Mutating a minibinder against a bacterial nucleotidyl transferase domain

The target is a bacterial polymerase nucleotidyl transferase domain-containing protein.

Target sequence: MSGADLHARITARREAIAAICRARHVRRLDLFGSLVRGEAHSGSDVDLLVDFEPLPPGAYSDAYFGLREDLEHLLGAPVDLVVERAIRNPFFRQAIEGQREALYAA

Starting binder: KRKEKIKKFLLKLIKKIKKKFDGKIDKELSIAKKILADNPSDEVLDIVLDFLLKIKVNYKYLN

In silico complex, binder last:
């Protein structure tokens, strides 16, 4: 499946993505990386930036793993989840601000 | 069963990070692997995941 076909699939499934995000306590989910830049090829991962709602202790691993698993199943492609709060590199944070595409916001 | 799937995912993530860092943090990764093998609580899974994701994100985007 081409990168353009994968991007179109993501767009077509926005309502299903939103349902998954609500169930997994996601505050915001953005597409970034090669798919946003139009540079994705066959076999590219779906790079997603996630910001979770506040979660109680012990709930984080399940939310992260479940979100990744649900999105991979829905999209039929490998998903690379970057948790926004884990980013400490200011250059990376600046780079993604200009190249992110919102998929879901609570 | 869900906990076992999460443990397997974290073990795979440890292997991926180990390849990228090649020796620099092997001790820390070995400790995380041992922790995952010893029937970790959900809170311990969160701690290991948080540690691994911070390494992955900050390493991947420093180069």
């Amino acid at each position: 499946m081409s990168g353009a076909d994968l991007h179109a699939r993501i767009t077509a499934r926005r309502e299903a993505i939103a349902a998954i995000c609500r169930a997994r306590h996601v505050r915001r989910l953005d597409l970034f990386g090669s798919l946003v830049r139009g540079e994705a090829h066959s076999g590219s991962d779906v790079d997603l930036l996630v910001d979770f709602e506040p979660l109680p202790p012990g709930a984080y691993s399940d939310a992260y793993f479940g979100l990744r698993e649900d999105l991979e199943h829905l999209l039929g492609a490998p998903v690379d989840l970057v948790v926004e709060r884990a980013i400490r590199n200011p250059f990376f944070r600046q780079a993604i601000e200009g190249q992110r595409e919102a998929l879901y916001a609570a | 069963k869900r906990k076992e799937k999460i443990k397997k995912f974290l073990l795979k993530l440890i292997k991926k990070i180990k390849k990228k860092f090649d020796g620099k943090i092997d001790k820390e990764l070995s400790i995380a692997k041992k922790i995952l093998a010893d029937n970790p609580s959900d809170e311990v899974l969160d701690i290991v995941l948080d540690f691994l994701l911070k390494i992955k994100v900050n390493y991947k985007y420093l180069n």

Every structure and outcome described here comes from computational prediction, not from measurement.

The first mutant, Leu49Val + Lys56Leu, is predicted to be very harmful. In the starting binder, our incumbent, both residues lie in helix 3, where Leu49 rests against target Tyr60, Ser61 and Tyr64 and Lys56 forms a salt bridge with target Asp80. The mutant cannot be placed reliably on the target. Valine has less reach and leucine has no charge, so either mutation could be responsible.

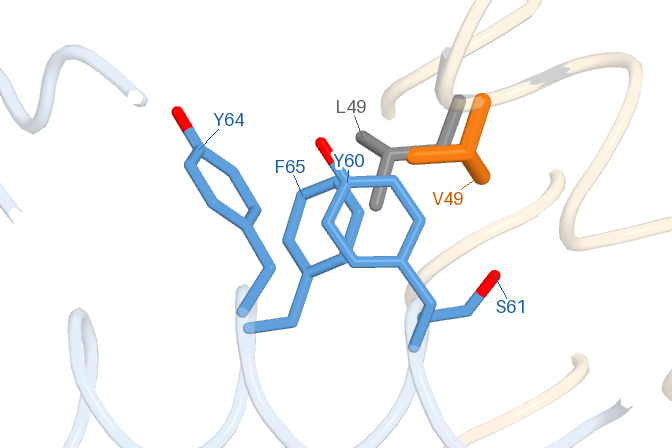
Leu49Val beside target Tyr60, Ser61, Tyr64 and Phe65, with the old side chain gray, the new one orange and target residues blue. Throughout, dashed lines are the polar contacts of just the one model drawn; the discussion ignores those that don't recur across predictions.

Asp46His + Tyr61Met is also predicted to be very harmful. Binder Asp46, in helix 3, hydrogen-bonds to the target backbone from Gly58 to Ser61, while binder Tyr61 leans on target Phe92. No dependable binding mode remains. Aspartate suits the exposed backbone amides at the start of a target helix, a role histidine probably fills poorly, though the lost tyrosine ring may matter too.

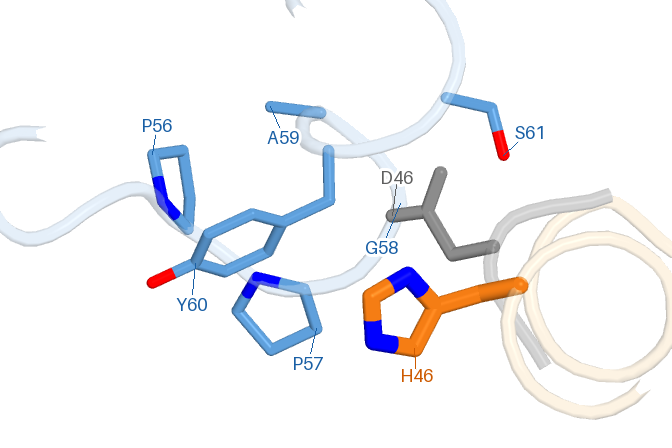
Asp46His with target residues Pro56 through Ser61.

For Ile25Gly + Pro40Gly, the prediction is severe harm. Neither binder position, in helix 2 and a loop respectively, holds a lasting contact with the target, yet the complex becomes uncertain. Contacts cannot explain this; the flexible glycines may loosen the binder's fold.

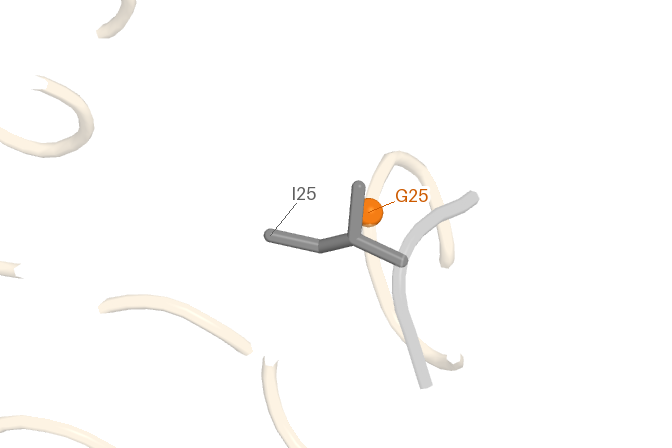
Ile25Gly, with no target residue near enough to draw.

Leu49Tyr + Tyr61Trp is predicted to be strongly harmful. It enlarges the helix 3 side chains that meet target Tyr64 and Phe92, and no convincing complex emerges. One or both rings may be too bulky for their sites.

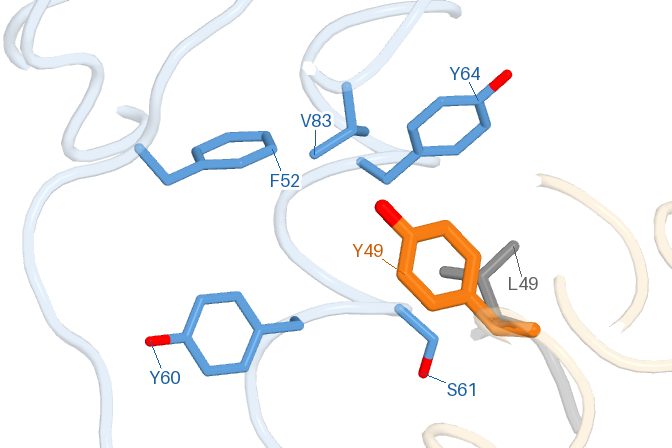
Leu49Tyr among target Phe52, Tyr60, Ser61, Tyr64 and Val83.

Arg2Ala + Leu53Ala likewise proves very harmful in the prediction. In the incumbent, Arg2 in helix 1 pairs with target Asp62, and Leu53 in helix 3 covers target Tyr64. Alanine offers neither the charge nor the nonpolar reach, which may be why the binder finds no settled position.

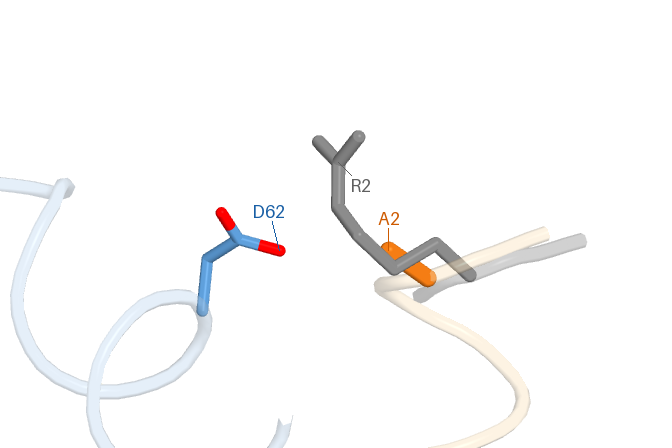
Arg2Ala near target Asp62, with the mutant laid onto the earlier design's pose.

Asp42Ser + Asp50Met is predicted to be helpful and becomes the incumbent. Both sit in helix 3. Ser42 touches target Gly58 just as the aspartate did. Asp50 only grazed target Tyr60, whereas Met50 nestles against target Tyr60, Val83 and Ala86. Binder Lys60 also gains a salt bridge with target Asp47, although binder Lys54 and Asn58 let go of target Ala86. Replacing a charge with a flexible, oily side chain at a nonpolar patch is a plausible cause, but the mutations are not tested separately.

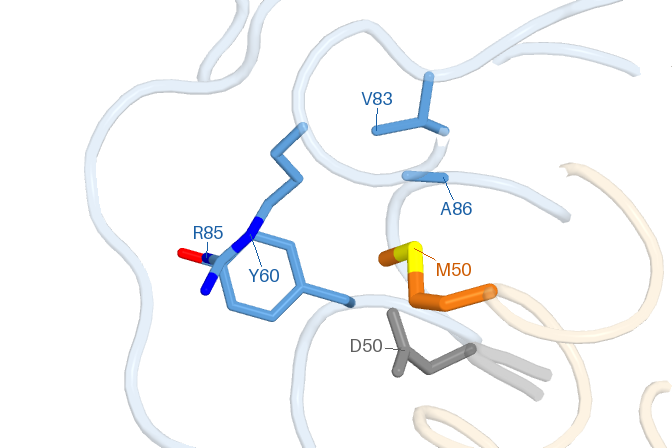
Asp50Met with target Tyr60, Val83, Arg85 and Ala86.

Phe9Glu + Leu13Met + Ile31Glu, too, is predicted to be helpful, and all three mutations are kept. In helix 1, Phe9 lay against target Tyr64, Phe65 and Arg68; Glu9 retains Phe65 and forms a salt bridge with Arg68. Met13 reaches target Phe65 where leucine made no regular contact, and binder Leu10 and Leu49 now meet that ring as well. Position 31, in helix 2, stays off the interface. Charge pairing beside a better-covered aromatic ring may explain the gain.

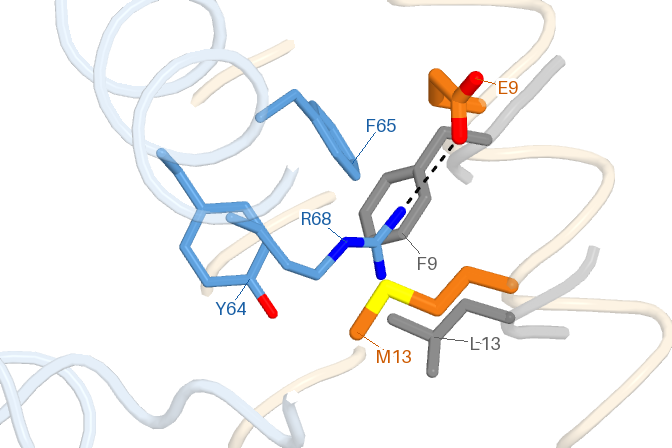
Phe9Glu + Leu13Met with target Tyr64, Phe65 and Arg68.

The prediction for Ile25Ala + Lys60Arg is that it is helpful, and it takes over as incumbent. Ala25 remains away from the target. Near the end of helix 3, Lys60 formed salt bridges with target Asp45, Asp47 and Asp80; Arg60 keeps those with Asp47 and Asp80. Arginine's broad charged group may suit this acidic cluster, but no contact is added, so the source of the benefit is unclear.

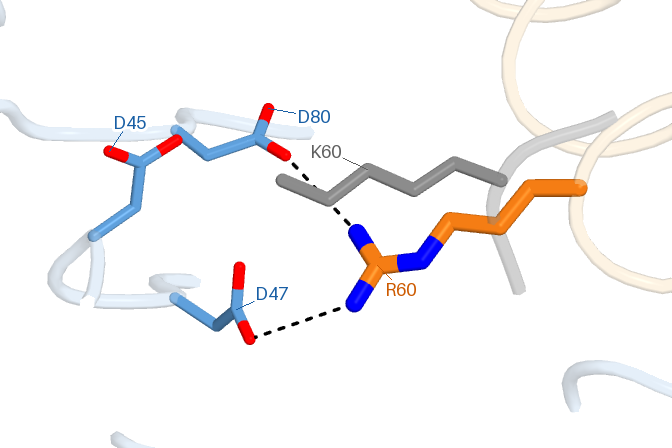
Lys60Arg facing target Asp45, Asp47 and Asp80.

Lys56Arg + Tyr59Gly is predicted to be harmful and is discarded. Arg56 preserves the salt bridge with target Asp80 and adds hydrogen bonds to target Tyr64 and the Leu81 backbone, though binder Met50 loses target Val83. Position 59 does not engage the target before or after, but glycine there could weaken helix 3 enough to outweigh the new bonds.

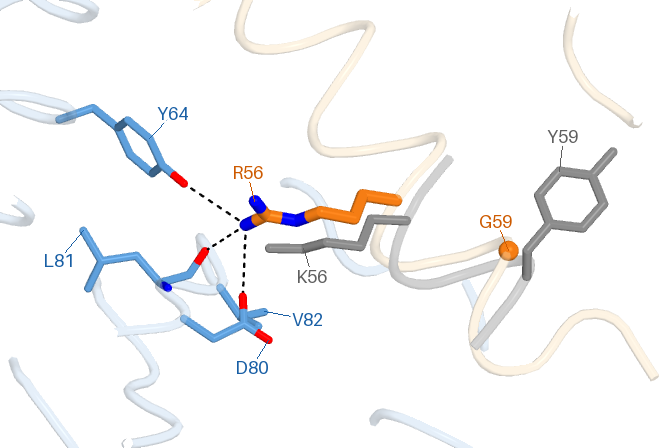
Lys56Arg + Tyr59Gly with target Tyr64, Asp80, Leu81 and Val82.

Lys7Phe + Leu62Asn is predicted to be helpful, making it the new incumbent. Position 7 in helix 1 has no stable partner on the target either way. At the tip of helix 3, Leu62 also had none, but Asn62 hydrogen-bonds to target Asn89, and binder Lys54 regains target Ala86. An amide is a natural match for this polar loop residue, although Phe7 could contribute indirectly.

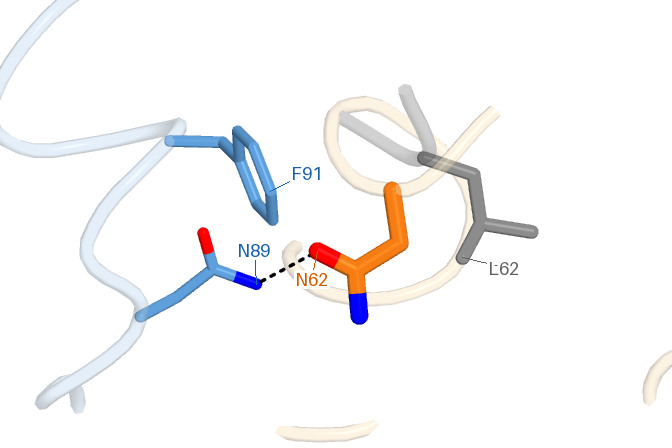
Leu62Asn beside target Asn89 and Phe91.

With Leu49Phe + Tyr61Val, the predicted effect is very harmful. Phe49 adds target Tyr60 to leucine's partners, Ser61, Tyr64 and Phe65. However, binder Met50 loses that same tyrosine, and binder Leu45 and Asp46 lose their backbone hydrogen bonds to target Ser61, suggesting that the ring displaces its neighbors. Meanwhile, binder Tyr61 spanned target Phe91, Phe92 and Ala95, and valine reaches only Phe92.

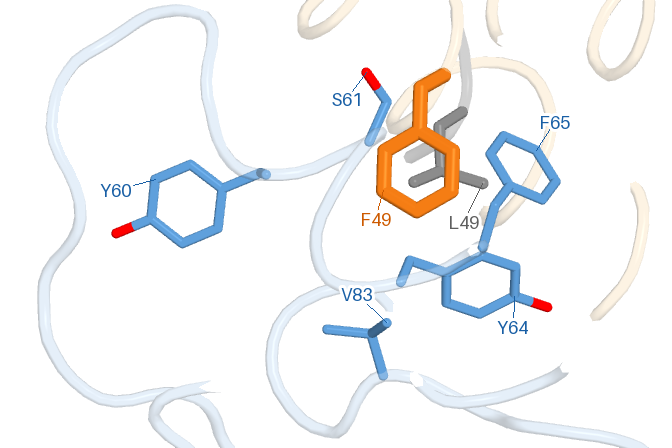
Leu49Phe among target Tyr60, Ser61, Tyr64, Phe65 and Val83.

Lys5Glu + Lys54Ile is predicted to be harmful. In helix 1, Glu5 gives up lysine's salt bridge with target Glu69 and may be repelled by it. In helix 3, Ile54 keeps target Ala86 and adds Arg88, but binder Met50 shifts from target Tyr60 and Val83 toward Arg85. The charge reversal or the disturbed packing could account for the setback.

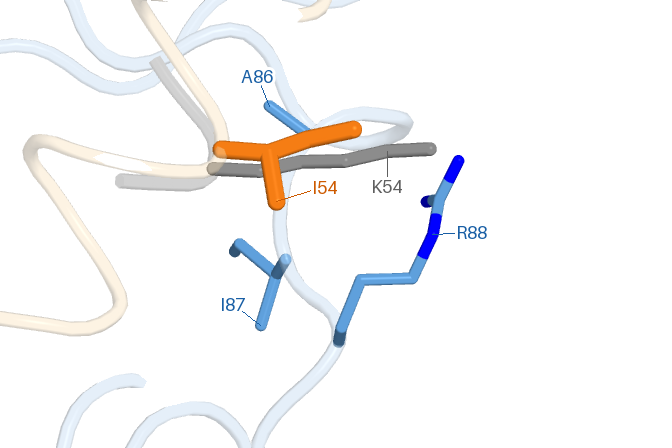
Lys54Ile with target Ala86, Ile87 and Arg88.

Glu9Pro + Tyr61Val comes out as very harmful in the prediction. Pro9 still touches target Phe65 but cannot pair with Arg68. Binder Arg2 and Lys5 lose their salt bridges too, consistent with proline distorting helix 1. Val61 meets target Asn89 and Phe92 but again leaves Phe91 and Ala95 behind.

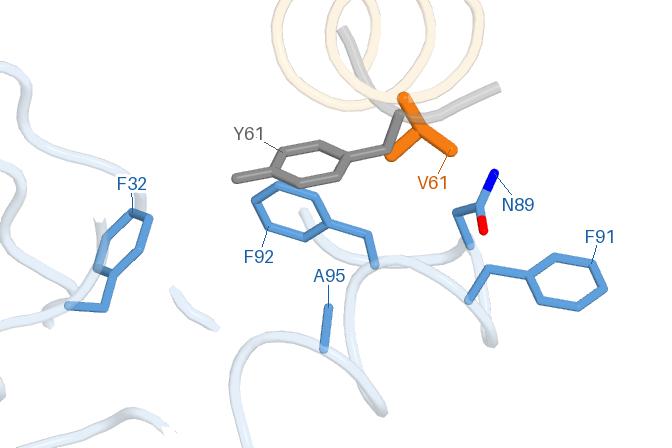
Tyr61Val with target Phe32, Asn89, Phe91, Phe92 and Ala95.

Leu49Ala + Asn58Arg is predicted to be highly harmful. Ala49 loses target Tyr64 and Phe65 and only brushes Ser61, while the backbone bonds from binder Leu45 and Asp46 to that serine disappear. Further along helix 3, Arg58 trades asparagine's hydrogen bond with target Asn89 for a glancing touch. Smaller and larger replacements for Leu49 have now fared badly, suggesting a close fit, though each came with another mutation.

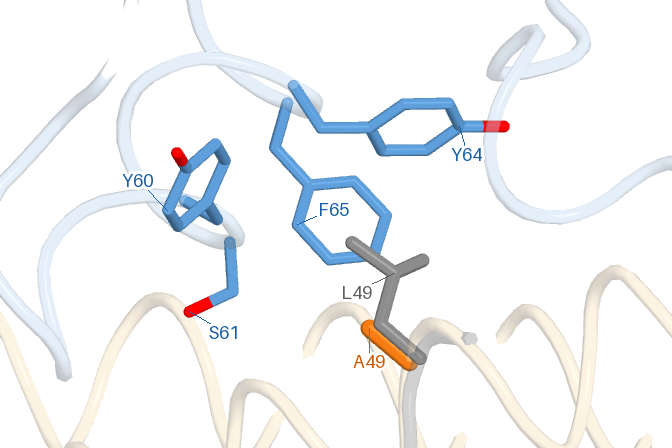
Leu49Ala with target Tyr60, Ser61, Tyr64 and Phe65.

Lys5Met + Lys54Arg is predicted to be harmless, but with no clear gain the incumbent stays. Met5 drops the salt bridge with target Glu69, and Arg54 hydrogen-bonds to the backbone of target Ala86, which lysine simply rested against. The effects may cancel, or both may be minor. Either way, that salt bridge appears dispensable here.

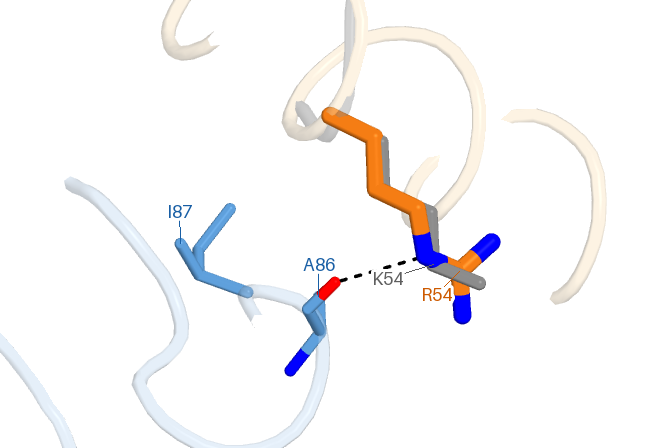
Lys54Arg beside target Ala86 and Ile87.

Leu10Ile + Leu45Glu + Leu53Phe is predicted to be very harmful. Ile10 in helix 1 keeps target Phe65, and Glu45 in helix 3 keeps the backbone bond to target Ser61. Phe53 adds target Val82 and Ala86 to leucine's Tyr64 and Val83, while binder Val57 loses Val82. These contacts hardly explain so large a decline; crowding by the ring or poorer packing within the binder is possible.

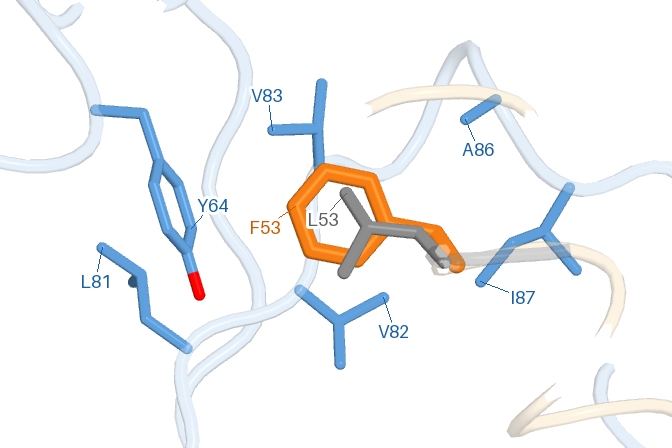
Leu53Phe with target Tyr64, Leu81, Val82, Val83, Ala86 and Ile87.

Arg2Gln + Arg60His + Tyr61Trp is predicted to be severely harmful. Gln2 replaces the salt bridge to target Asp62 with a hydrogen bond. His60, shorter and mostly uncharged, loses target Asp47 and Asp80. Trp61 holds target Phe92 and Ala95 but not Phe91, and binder Val57 and Asn58 slip away from target Asn89. Lost charge pairing and a poorer aromatic fit may both contribute.

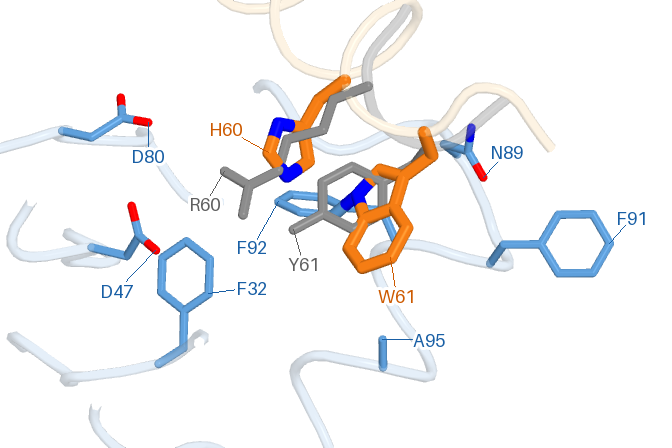
Tyr61Trp + Arg60His with target Asp47, Asp80, Asn89, Phe91, Phe92 and Ala95.

The best design is therefore the incumbent carrying Lys7Phe + Phe9Glu + Leu13Met + Ile25Ala + Ile31Glu + Asp42Ser + Asp50Met + Lys60Arg + Leu62Asn. It is predicted to be far better than the start, with a confidently modelled interface.

Final binder: KRKEKIFKELLKMIKKIKKKFDGKADKELSEAKKILADNPSSEVLDIVLMFLLKIKVNYRYNN

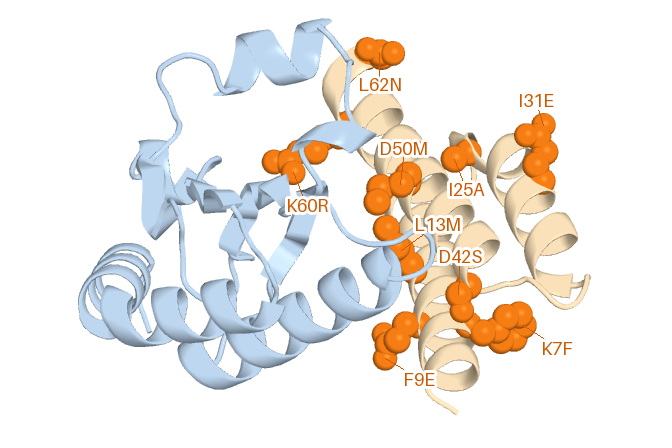
The final complex, with the target pale blue, the binder pale orange and side chains that differ from the start as orange spheres.

The predictions favor a binder whose helix 3 carries most of the interface. Binder Asp46 meets the target backbone at Gly58 to Ser61, and medium-sized nonpolar side chains at Leu49, Met50, Leu53 and Val57 cover the surface around target Tyr60, Tyr64, Val82 and Val83. Positive binder Lys56 and Arg60 face the acidic patch of target Asp47 and Asp80. Binder Tyr61 spans target Phe91, Phe92 and Ala95, while the amides of binder Asn58 and Asn62 bond to target Asn89. From helix 1, Ile6 and Leu10 cover target Phe65, and Arg2 and Glu9 complement target Asp62 and Arg68.

The predictions disfavor resizing binder residues 49, 53 or 61, replacing Asp46, removing the positive charges at 2, 56 or 60, and putting glycine or proline into the helices. Because every mutant combines mutations, these preferences are inferences, and extra contacts alone do not ensure better predicted binding.